Antibody Fv design against an Actinomycetota DhaL domain-containing protein

This site on a DhaL domain-containing protein from Actinomycetota posed a problem of mixed chemistry. Its helices and loops set small nonpolar side chains and a phenylalanine among acids, lysines and hydroxyl groups, so an antibody had to cover greasy surface while finding partners for the polar groups it buried. All structures and effects described here were computed, and none was measured.

Target sequence: MNEFSATLEKVAKALENNSKRFEELDSAAGDGDLGITAGKIAEGIRSGISLSTGDLKADLMMLGREISKSAPSTFGTLFATGFIRASGVVSNDCSALENVQKGFKAAFEGIAARGKASVGERTLLDALAPALTALNDASDLRSGLSSAAIAARGGAKATAAMMPRHGRAGWIGERAKGLEDAGANVIAVVFEALQ

Starting Fv: VH: QVQLQQPGAELVKPGASVKVSCKASGYTFTRINIYWVKQRPGQGLEWIGRIFLRNGKTNYNQKFKGKATLTVDKSSSTAYMQLSSLTSEDSAVYYCAIRIWEGEILEEYWGQGTSVTVSS VL: DIVMTQSQKFMSTSVGDRVSVTCKASQNIYVFLAWYQQKPGQSPKALIYSASNRYSGVPDRFTGSGSGTDFTLTISNVQSEDLAEYFCQQYYDFPLTFGAGTKLELK

A model of the two together, with the target as the first chain:
Amino acid sequence: MNEFSATLEKVAKALENNSKRFEELDSAAGDGDLGITAGKIAEGIRSGISLSTGDLKADLMMLGREISKSAPSTFGTLFATGFIRASGVVSNDCSALENVQKGFKAAFEGIAARGKASVGERTLLDALAPALTALNDASDLRSGLSSAAIAARGGAKATAAMMPRHGRAGWIGERAKGLEDAGANVIAVVFEALQ
Amino acid sequence: QVQLQQPGAELVKPGASVKVSCKASGYTFTRINIYWVKQRPGQGLEWIGRIFLRNGKTNYNQKFKGKATLTVDKSSSTAYMQLSSLTSEDSAVYYCAIRIWEGEILEEYWGQGTSVTVSS
Amino acid sequence: DIVMTQSQKFMSTSVGDRVSVTCKASQNIYVFLAWYQQKPGQSPKALIYSASNRYSGVPDRFTGSGSGTDFTLTISNVQSEDLAEYFCQQYYDFPLTFGAGTKLELK
């Protein structure tokens, strides 16, 4: 198992280990299925690991397709979009740090466009945006991923004060205030696994 | 507690060079980048570039390539900006600033600014 | 380069009022926008990052909002110490660029 596949297995395991927490957050303010969706994303990641070729660009595209097949929900599709967009910008000619920076920037853009959501609207982007800022402030990969994990967790915590605009929580109104967004928590868990 | 110390003023002649220092203190063993910003009266704020203290990597605003050179002295936690071939257009206040993640919170600190005056 | 436009150079207000400073980007910068306060003779002070996140120590009467191309800094219950110049700054792409500033003055 190469380092890329080992890293993705950590993400898959973290998603599974936290599925009950995601379900709790999602049940309070959403559809209550994000725990199941996180498990299906983990299945898609492992399917992608088993099909890995060692070509970073191709492997990211294939991961996006496998996740989309395994987790076809709204959240699963957004998660898969991140991999597909990252595949378009990474290169073997770039450092790991450069590829991570470019990849997560492209993922952010693709998720924002597909989800028709903005930061401050209580979505997964509320964790991803501060994580991307921390990555862009980094001079090396390990410290960058560590800072991004802390920033993503802070972003997820910050969603408790936001007014929901999208998804099921958006039509619940003020009742969701005080509860952290489940999708933002998934993003925080992903970065915590990557560090 | 974090402080960025810059010299207050530099008076220089046209055609010369000047090297502005930015010394970080009150900050222990973490990785930082240092941003440089130019402010002329009536011109607002212009970003010159950034430099990483740990490894000296830089990103420049293309407008300032050839004009500004950013370097670091890691042992003294000091960043430097050298301005070359000075003209009256280079007369400005120059700030250094840093951004630091303190746990889950982003912090930003600015130096007091260095007033560079290019005068014959 | 991404151009940041603050259409109001000056704004008059009174203590206790609510005032809004606007900023427009020449292209989609999503939420990668910061707000700065600068008082005469002082260096800029960071107020907001990511369009809406306050830096530590910034009073909650300062609120950032917006995304995409249109951004607003709102100061509720204006205090005399809030009389300053306010700049927006994008950090989506290099070079980082600032708006020209909006100076807040007492009536």
């Amino acid at each position: 198992m190469n380092e890329f596949s080992a890293t993705l297995e950590k993400v898959a395991k973290a998603l599974e280990n936290n599925s009950k927490r995601f379900e709790e957050l999602d049940s309070a303010a959403g559809d209550g299925d994000l725990g199941i969706t996180a498990g299906k994303i983990a299945e898609g990641i492992r399917s992608g690991i088993s099909l890995s070729t060692g070509d970073l660009k191709a492997d990211l595209m294939m991961l996006g397709r496998e996740i989309s097949k395994s987790a076809p929900s709204t959240f699963g599709t957004l998660f898969a979009t991140g991999f597909i967009r990252a595949s378009g910008v990474v290169s073997n000619d770039c450092s790991a740090l450069e590829n991570v920076q470019k990849g997560f920037k492209a993922a952010f853009e693709g998720i924002a466009a597909r989800g028709k959501a903005s930061v401050g609207e209580r979505t997964l982007l509320d964790a991803l945006a501060p994580a991307l800022t921390a990555l862009n402030d980094a001079s090396d990969l390990r410290s960058g991923l560590s800072s991004a994990a802390i920033a993503a967790r802070g972003g997820a915590k910050a969603t408790a004060a936001m007014m929901p605009r999208h998804g099921r929580a958006g039509w619940i109104g003020e009742r969701a205030k005080g509860l952290e967004d489940a999708g933002a928590n998934v993003i925080a868990v992903v970065f915590e696994a990557l560090q | 507690q974090v402080q960025l110390q810059q010299p207050g003023a530099e008076l220089v002649k046209p055609g010369a060079s000047v090297k502005v220092s930015c010394k970080a203190s009150g900050y222990t063993f973490t990785r930082i980048n240092i941003y440089w910003v130019k402010q002329r009266p009536g011109q607002g704020l212009e970003w010159i570039g950034r430099i990483f203290l740990r490894n000296g990597k830089t990103n420049y605003n293309q407008k300032f390539k050839g004009k500004a050179t950013l370097t670091v002295d890691k042992s003294s936690s000091t960043a430097y900006m050298q301005l070359s071939s000075l003209t009256s257009e280079d007369s400005a206040v120059y700030y250094c600033a840093i951004r630091i993640w303190e746990g889950e919170i982003l912090e930003e600190y600015w130096g007091q600014g260095t007033s560079v005056t290019v005068s014959s | 380069d991404i151009v940041m436009t603050q259409s109001q150079k000056f704004m008059s207000t009174s203590v206790g009022d609510r005032v809004s400073v606007t900023c427009k980007a020449s292209q989609n910068i999503y939420v990668f926008l910061a707000w700065y306060q600068q008082k005469p003779g002082q260096s800029p002070k960071a107020l907001i990052y990511s369009a809406s996140n306050r830096y530590s120590g910034v009073p909650d009467r300062f609120t950032g909002s917006g995304s995409g191309t249109d951004f607003t800094l709102t100061i509720s219950n204006v205090q005399s110490e809030d009389l300053a110049e306010y700049f927006c700054q994008q950090y989506y792409d290099f070079p980082l660029t600032f708006g020209a500033g909006t100076k807040l003055e007492l009536k």

Numbering runs sequentially along each chain, and residues without a heavy-chain or light-chain label belong to the target. Each variant was built on the current lead and compared with it.

Light-chain V31F replaced a CDR-L1 valine that rested against target V119. As a variant of the starting design, it was predicted to be a much weaker binder. The phenylalanine only grazed F108 and L125, suggesting that the ring could not settle where the compact valine had.

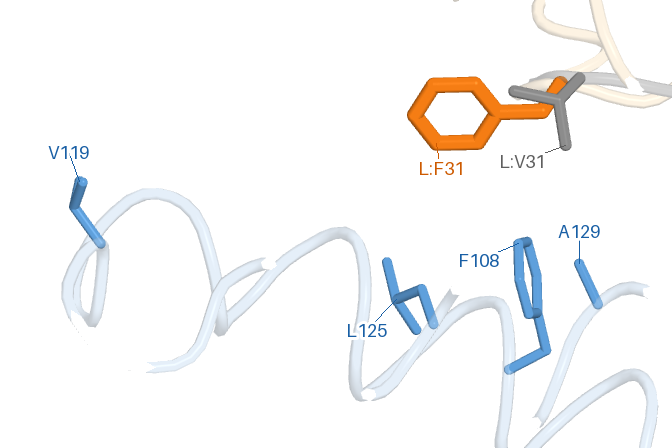
Light-chain V31F near target F108, V119, L125 and A129, with the old side chain gray, the new one orange and target residues blue. In every panel, a dashed line is a polar contact in that particular model; the text counts only contacts that most of the models share.

Heavy-chain W101F and light-chain Y30W came together. The CDR-H3 tryptophan had covered A134 and A151, and the CDR-L1 tyrosine F108, E109 and A112. So edited, the antibody was expected to bind about as strongly as before. Both new rings kept those partners, and the phenylalanine added P130, although opposing effects may have cancelled. Neither edit was kept.

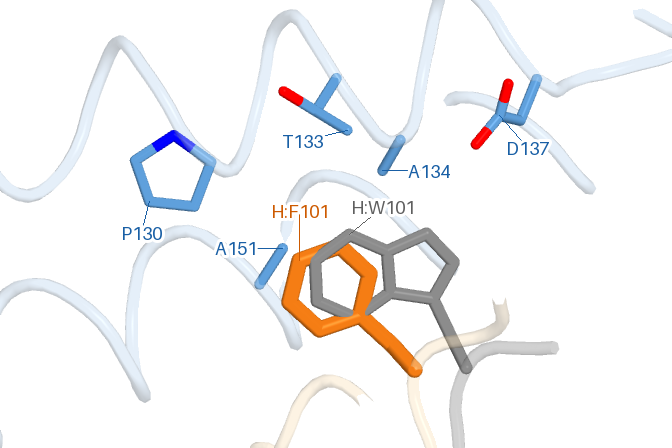
Heavy-chain W101F with target P130, T133, A134, D137 and A151.

Heavy-chain R99Q neutralized a CDR-H3 arginine paired with D137, while light-chain Y30S removed the ring lying on F108, E109 and A112. This variant showed greatly reduced predicted binding. It could not be placed reliably on the target, so the lost charge, the lost nonpolar cover or both may have been responsible.

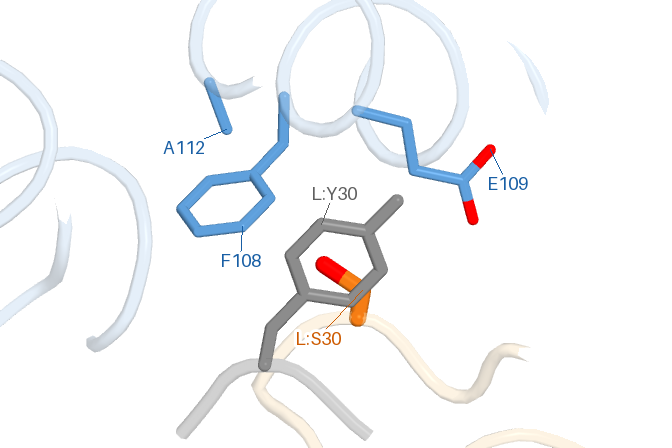
Light-chain Y30S with target F108, E109 and A112.

Next came heavy-chain R31H, at a CDR-H1 arginine touching S143, with heavy-chain W101I, at the tryptophan over A134 and A151. The computed verdict was an improved binder, and it became the current lead. The histidine only brushed S143 and the isoleucine held no consistent contact, while light-chain Y92 gained packing against E109. Shedding bulk may have helped the antibody seat itself, but neither edit could be credited alone.

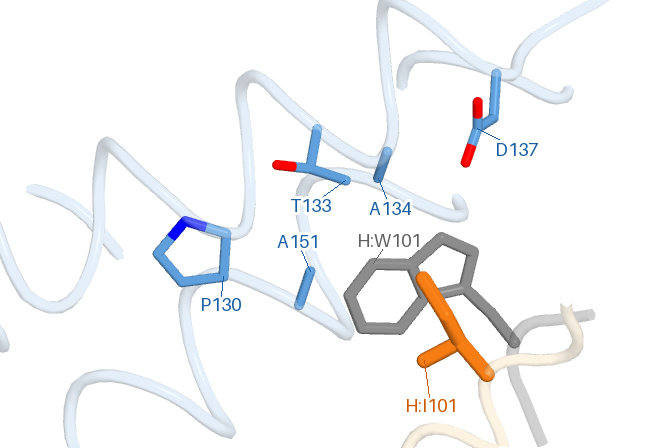
Heavy-chain W101I with target P130, T133, A134, D137 and A151.

Light-chain Y30W was then made alone, enlarging the ring against F108, E109 and A112. Modelled in complex, it appeared to be a weaker binder. Tryptophan reached the same partners, but light-chain Y92 lost its packing on E109. The extra bulk perhaps disturbed that neighbour, a cost not evident in the earlier paired variant.

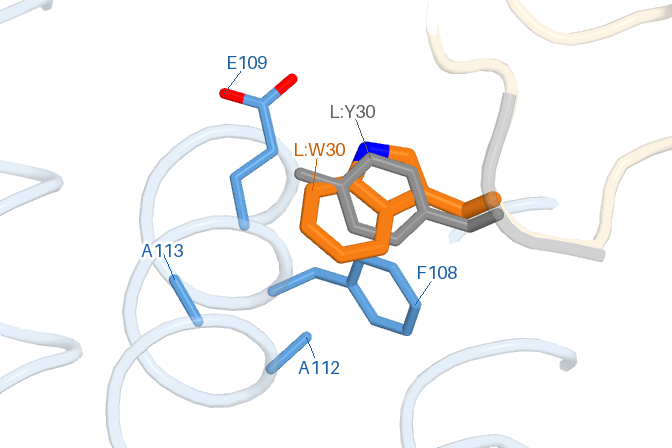
Light-chain Y30W with target F108, E109, A112 and A113.

Heavy-chain G103N added a side chain to a CDR-H3 glycine that skimmed I150. Relative to the current lead, it was an equally effective binder by prediction, and was not kept. The asparagine found no lasting partner, so the position seemed to tolerate an amide without using it.

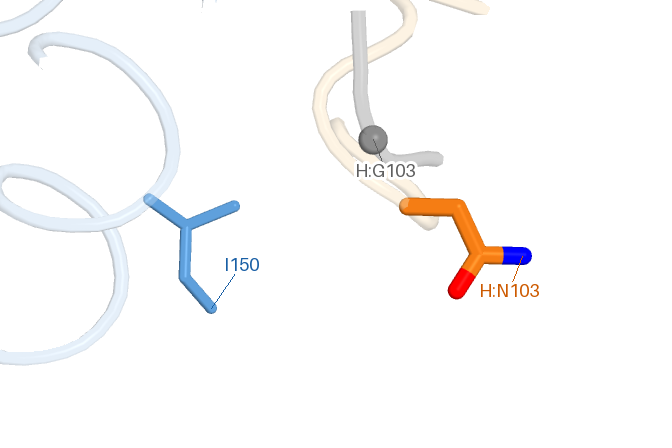
Heavy-chain G103N beside target I150.

Light-chain Y30L put an aliphatic side chain in place of the tyrosine on F108, E109 and A112. With this edit the antibody was expected to bind more strongly, and it became the current lead. Leucine lay against K105, F108 and E109, while heavy-chain I101 gained S147. A medium-sized hydrophobe probably fitted the phenyl ring and the carbon stems of the charged residues better than a broad aromatic did.

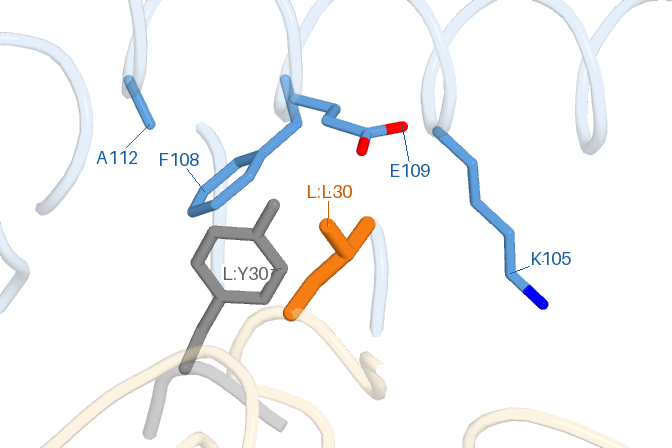
Light-chain Y30L with target K105, F108, E109 and A112.

Light-chain F94Y added a hydroxyl to a CDR-L3 phenylalanine with no regular target contact. The variant showed sharply reduced binding in the prediction. Tyrosine just reached N136, and light-chain F32 lost contact with K105. The hydroxyl may have crowded the interface without earning a hydrogen bond.

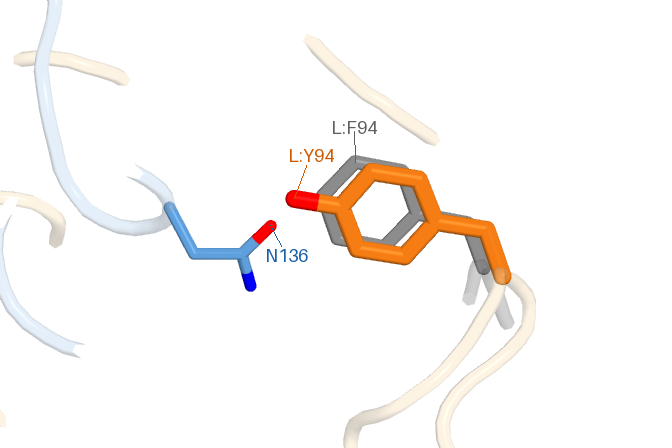
Light-chain F94Y beside target N136.

Heavy-chain I105G removed a CDR-H3 side chain that had no persistent hold on the target. The prediction was an improved binder, which became the current lead. The glycine itself only skimmed I150, but heavy-chain H31 gained a hydrogen bond to D140, and light-chain Y49 met P130 and T133. Despite some packing lost elsewhere, a less bulky, more flexible loop plausibly let both chains settle better.

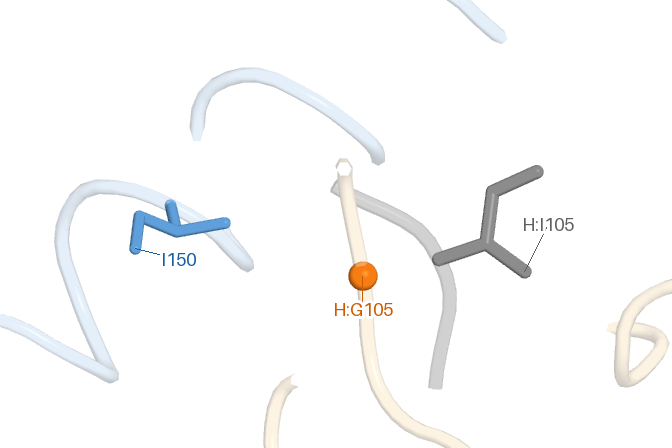
Heavy-chain I105G beside target I150.

Light-chain L30W replaced the leucine now resting on F108 and E109. In the modelled complex it looked a far weaker binder. Tryptophan touched F108 and A112 but not E109, and heavy-chain R99 and L106 both lost their packing on T133. The large ring may have shifted the whole Fv.

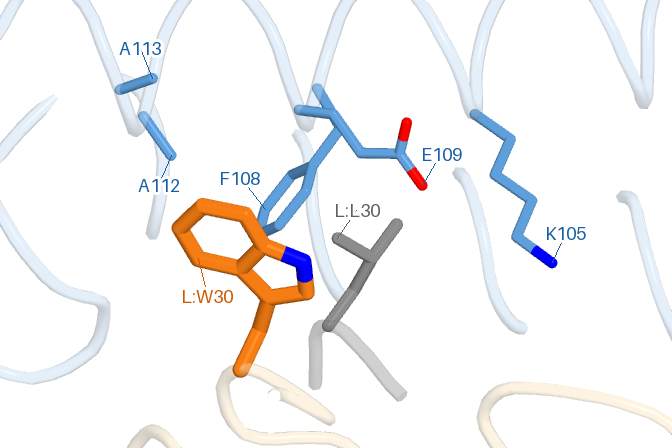
Light-chain L30W with target K105, F108, E109, A112 and A113.

Heavy-chain T30K in CDR-H1 and heavy-chain E102S in CDR-H3 changed residues that did not reliably touch the target. This variant of the current lead was predicted to be a much weaker binder. The lysine found no partner and the serine grazed I150, while heavy-chain H31 lost its bond to D140 and heavy-chain E104 its salt bridge to K157. Both edits made the antibody more positive, but their effects could not be separated here.

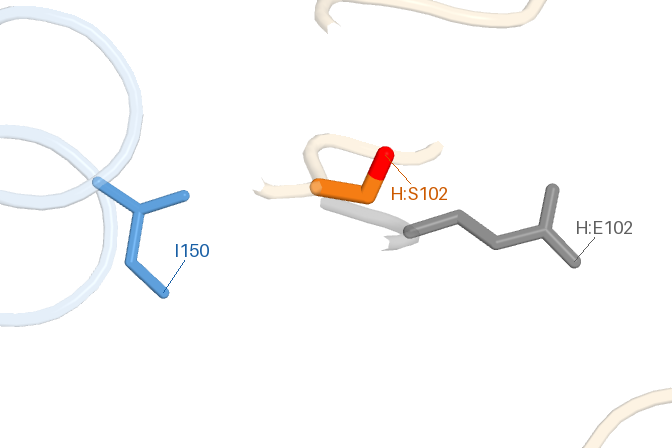
Heavy-chain E102S beside target I150.

Heavy-chain H31D replaced the histidine that bonded to D140 and leaned on S143. With aspartate there, binding was expected to be about as strong, and the lead stood. The carboxylate hydrogen-bonded to S139 and S143 but sat close to D140, so charge repulsion probably offset the new bonds.

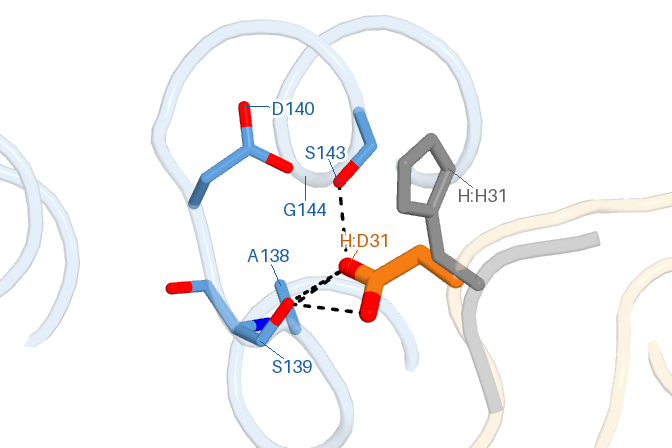
Heavy-chain H31D with target A138, S139, D140, S143 and G144.

Light-chain D93E lengthened a CDR-L3 acid that had paired with K105 in the starting design but no longer engaged the target. The variant showed essentially unchanged computed binding and was set aside. Glutamate found no partner either, so the extra reach apparently offered nothing.

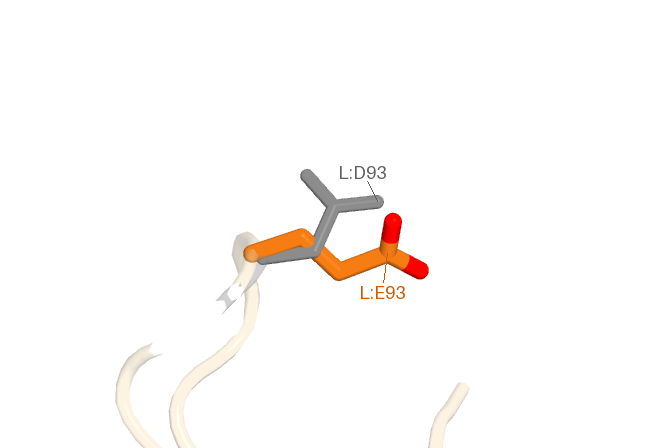
Light-chain D93E, with no target residue close enough to be drawn.

Heavy-chain E104T removed the acid paired with K157, and was combined with light-chain F94Y, where the phenylalanine still lacked a regular contact. The predicted verdict was a severely impaired binder. Threonine only brushed I150 and G154, and the tyrosine engaged nothing consistently. Losing the salt bridge may have hurt, but the light-chain edit had already been very costly alone.

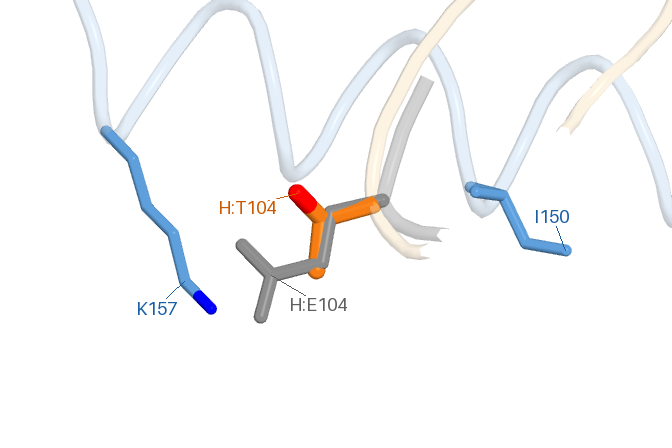
Heavy-chain E104T with target I150 and K157.

Heavy-chain R99K changed the arginine that lay on T133 and paired with D137, while heavy-chain G103N again replaced the glycine near I150. Modelled with the target, the variant seemed a much weaker binder. Lysine kept the salt bridge, but both it and heavy-chain L106 lacked the T133 packing, and the asparagine remained unpartnered. Since the asparagine had been neutral in an earlier lead, loss of the flat guanidinium group was the likelier cause.

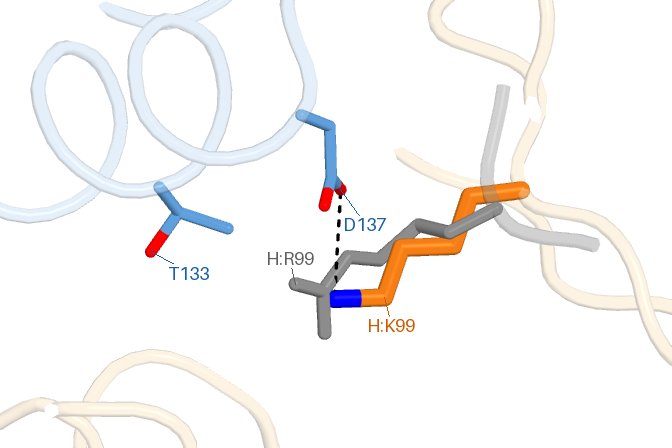
Heavy-chain R99K with target T133 and D137.

Heavy-chain E102S was made alone, at the glutamate with no stable target contact. It was predicted to bind far more weakly than the current lead, enough to account for the earlier paired result. Serine grazed I150, while heavy-chain H31, R99 and I101 lost contacts with D140, T133 and S147, respectively. Its direct contacts did not explain this, though the glutamate may have helped shape CDR-H3.

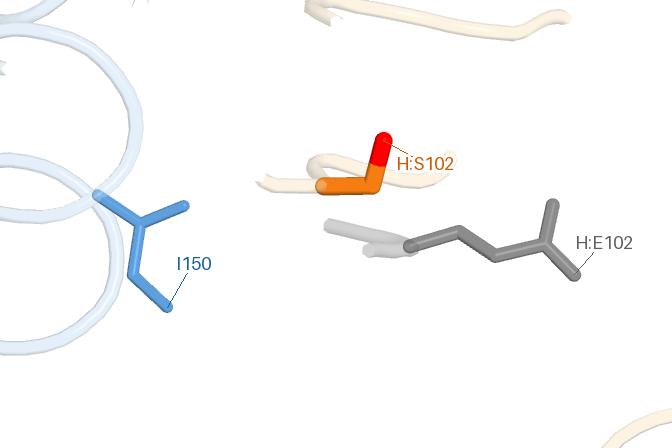
Heavy-chain E102S beside target I150.

The best design overall carried heavy-chain R31H, W101I and I105G with light-chain Y30L. It had a confidently modelled interface and was predicted to bind far better than the start.

Final Fv: VH: QVQLQQPGAELVKPGASVKVSCKASGYTFTHINIYWVKQRPGQGLEWIGRIFLRNGKTNYNQKFKGKATLTVDKSSSTAYMQLSSLTSEDSAVYYCAIRIIEGEGLEEYWGQGTSVTVSS VL: DIVMTQSQKFMSTSVGDRVSVTCKASQNILVFLAWYQQKPGQSPKALIYSASNRYSGVPDRFTGSGSGTDFTLTISNVQSEDLAEYFCQQYYDFPLTFGAGTKLELK

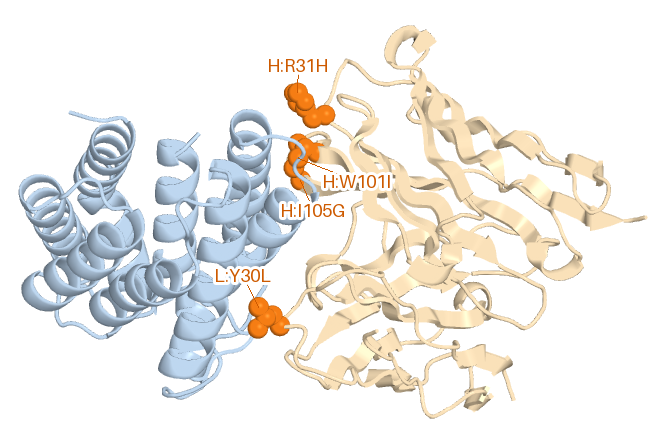
The whole final complex, with the target pale blue, the antibody pale orange and side chains differing from the start as orange spheres.

Taken together, the predictions favored a polar centre flanked by modest hydrophobes. Target D137 was held by heavy-chain R99, N33 and Y35, with arginine apparently preferable to lysine. N136 bonded to heavy-chain R50 and light-chain Y91, while T133 was enclosed by heavy-chain R99 and L106 and light-chain Y49, S50 and Y91. At the edges, acidic heavy-chain E104 met K157, heavy-chain R54 and H31 met D140, and light-chain F32 and Y92 covered K105.

The nonpolar patches favored leucine at light-chain 30 against F108 and valine at light-chain 31 against V119. Heavy-chain I101 lay on S147 and I150, and glycine at heavy-chain 105 appeared to help indirectly. The predictions argued against bulkier rings at light-chain 30 and 31, a hydroxyl on light-chain F94, and serine in place of heavy-chain E102, a residue that mattered even without a lasting target contact.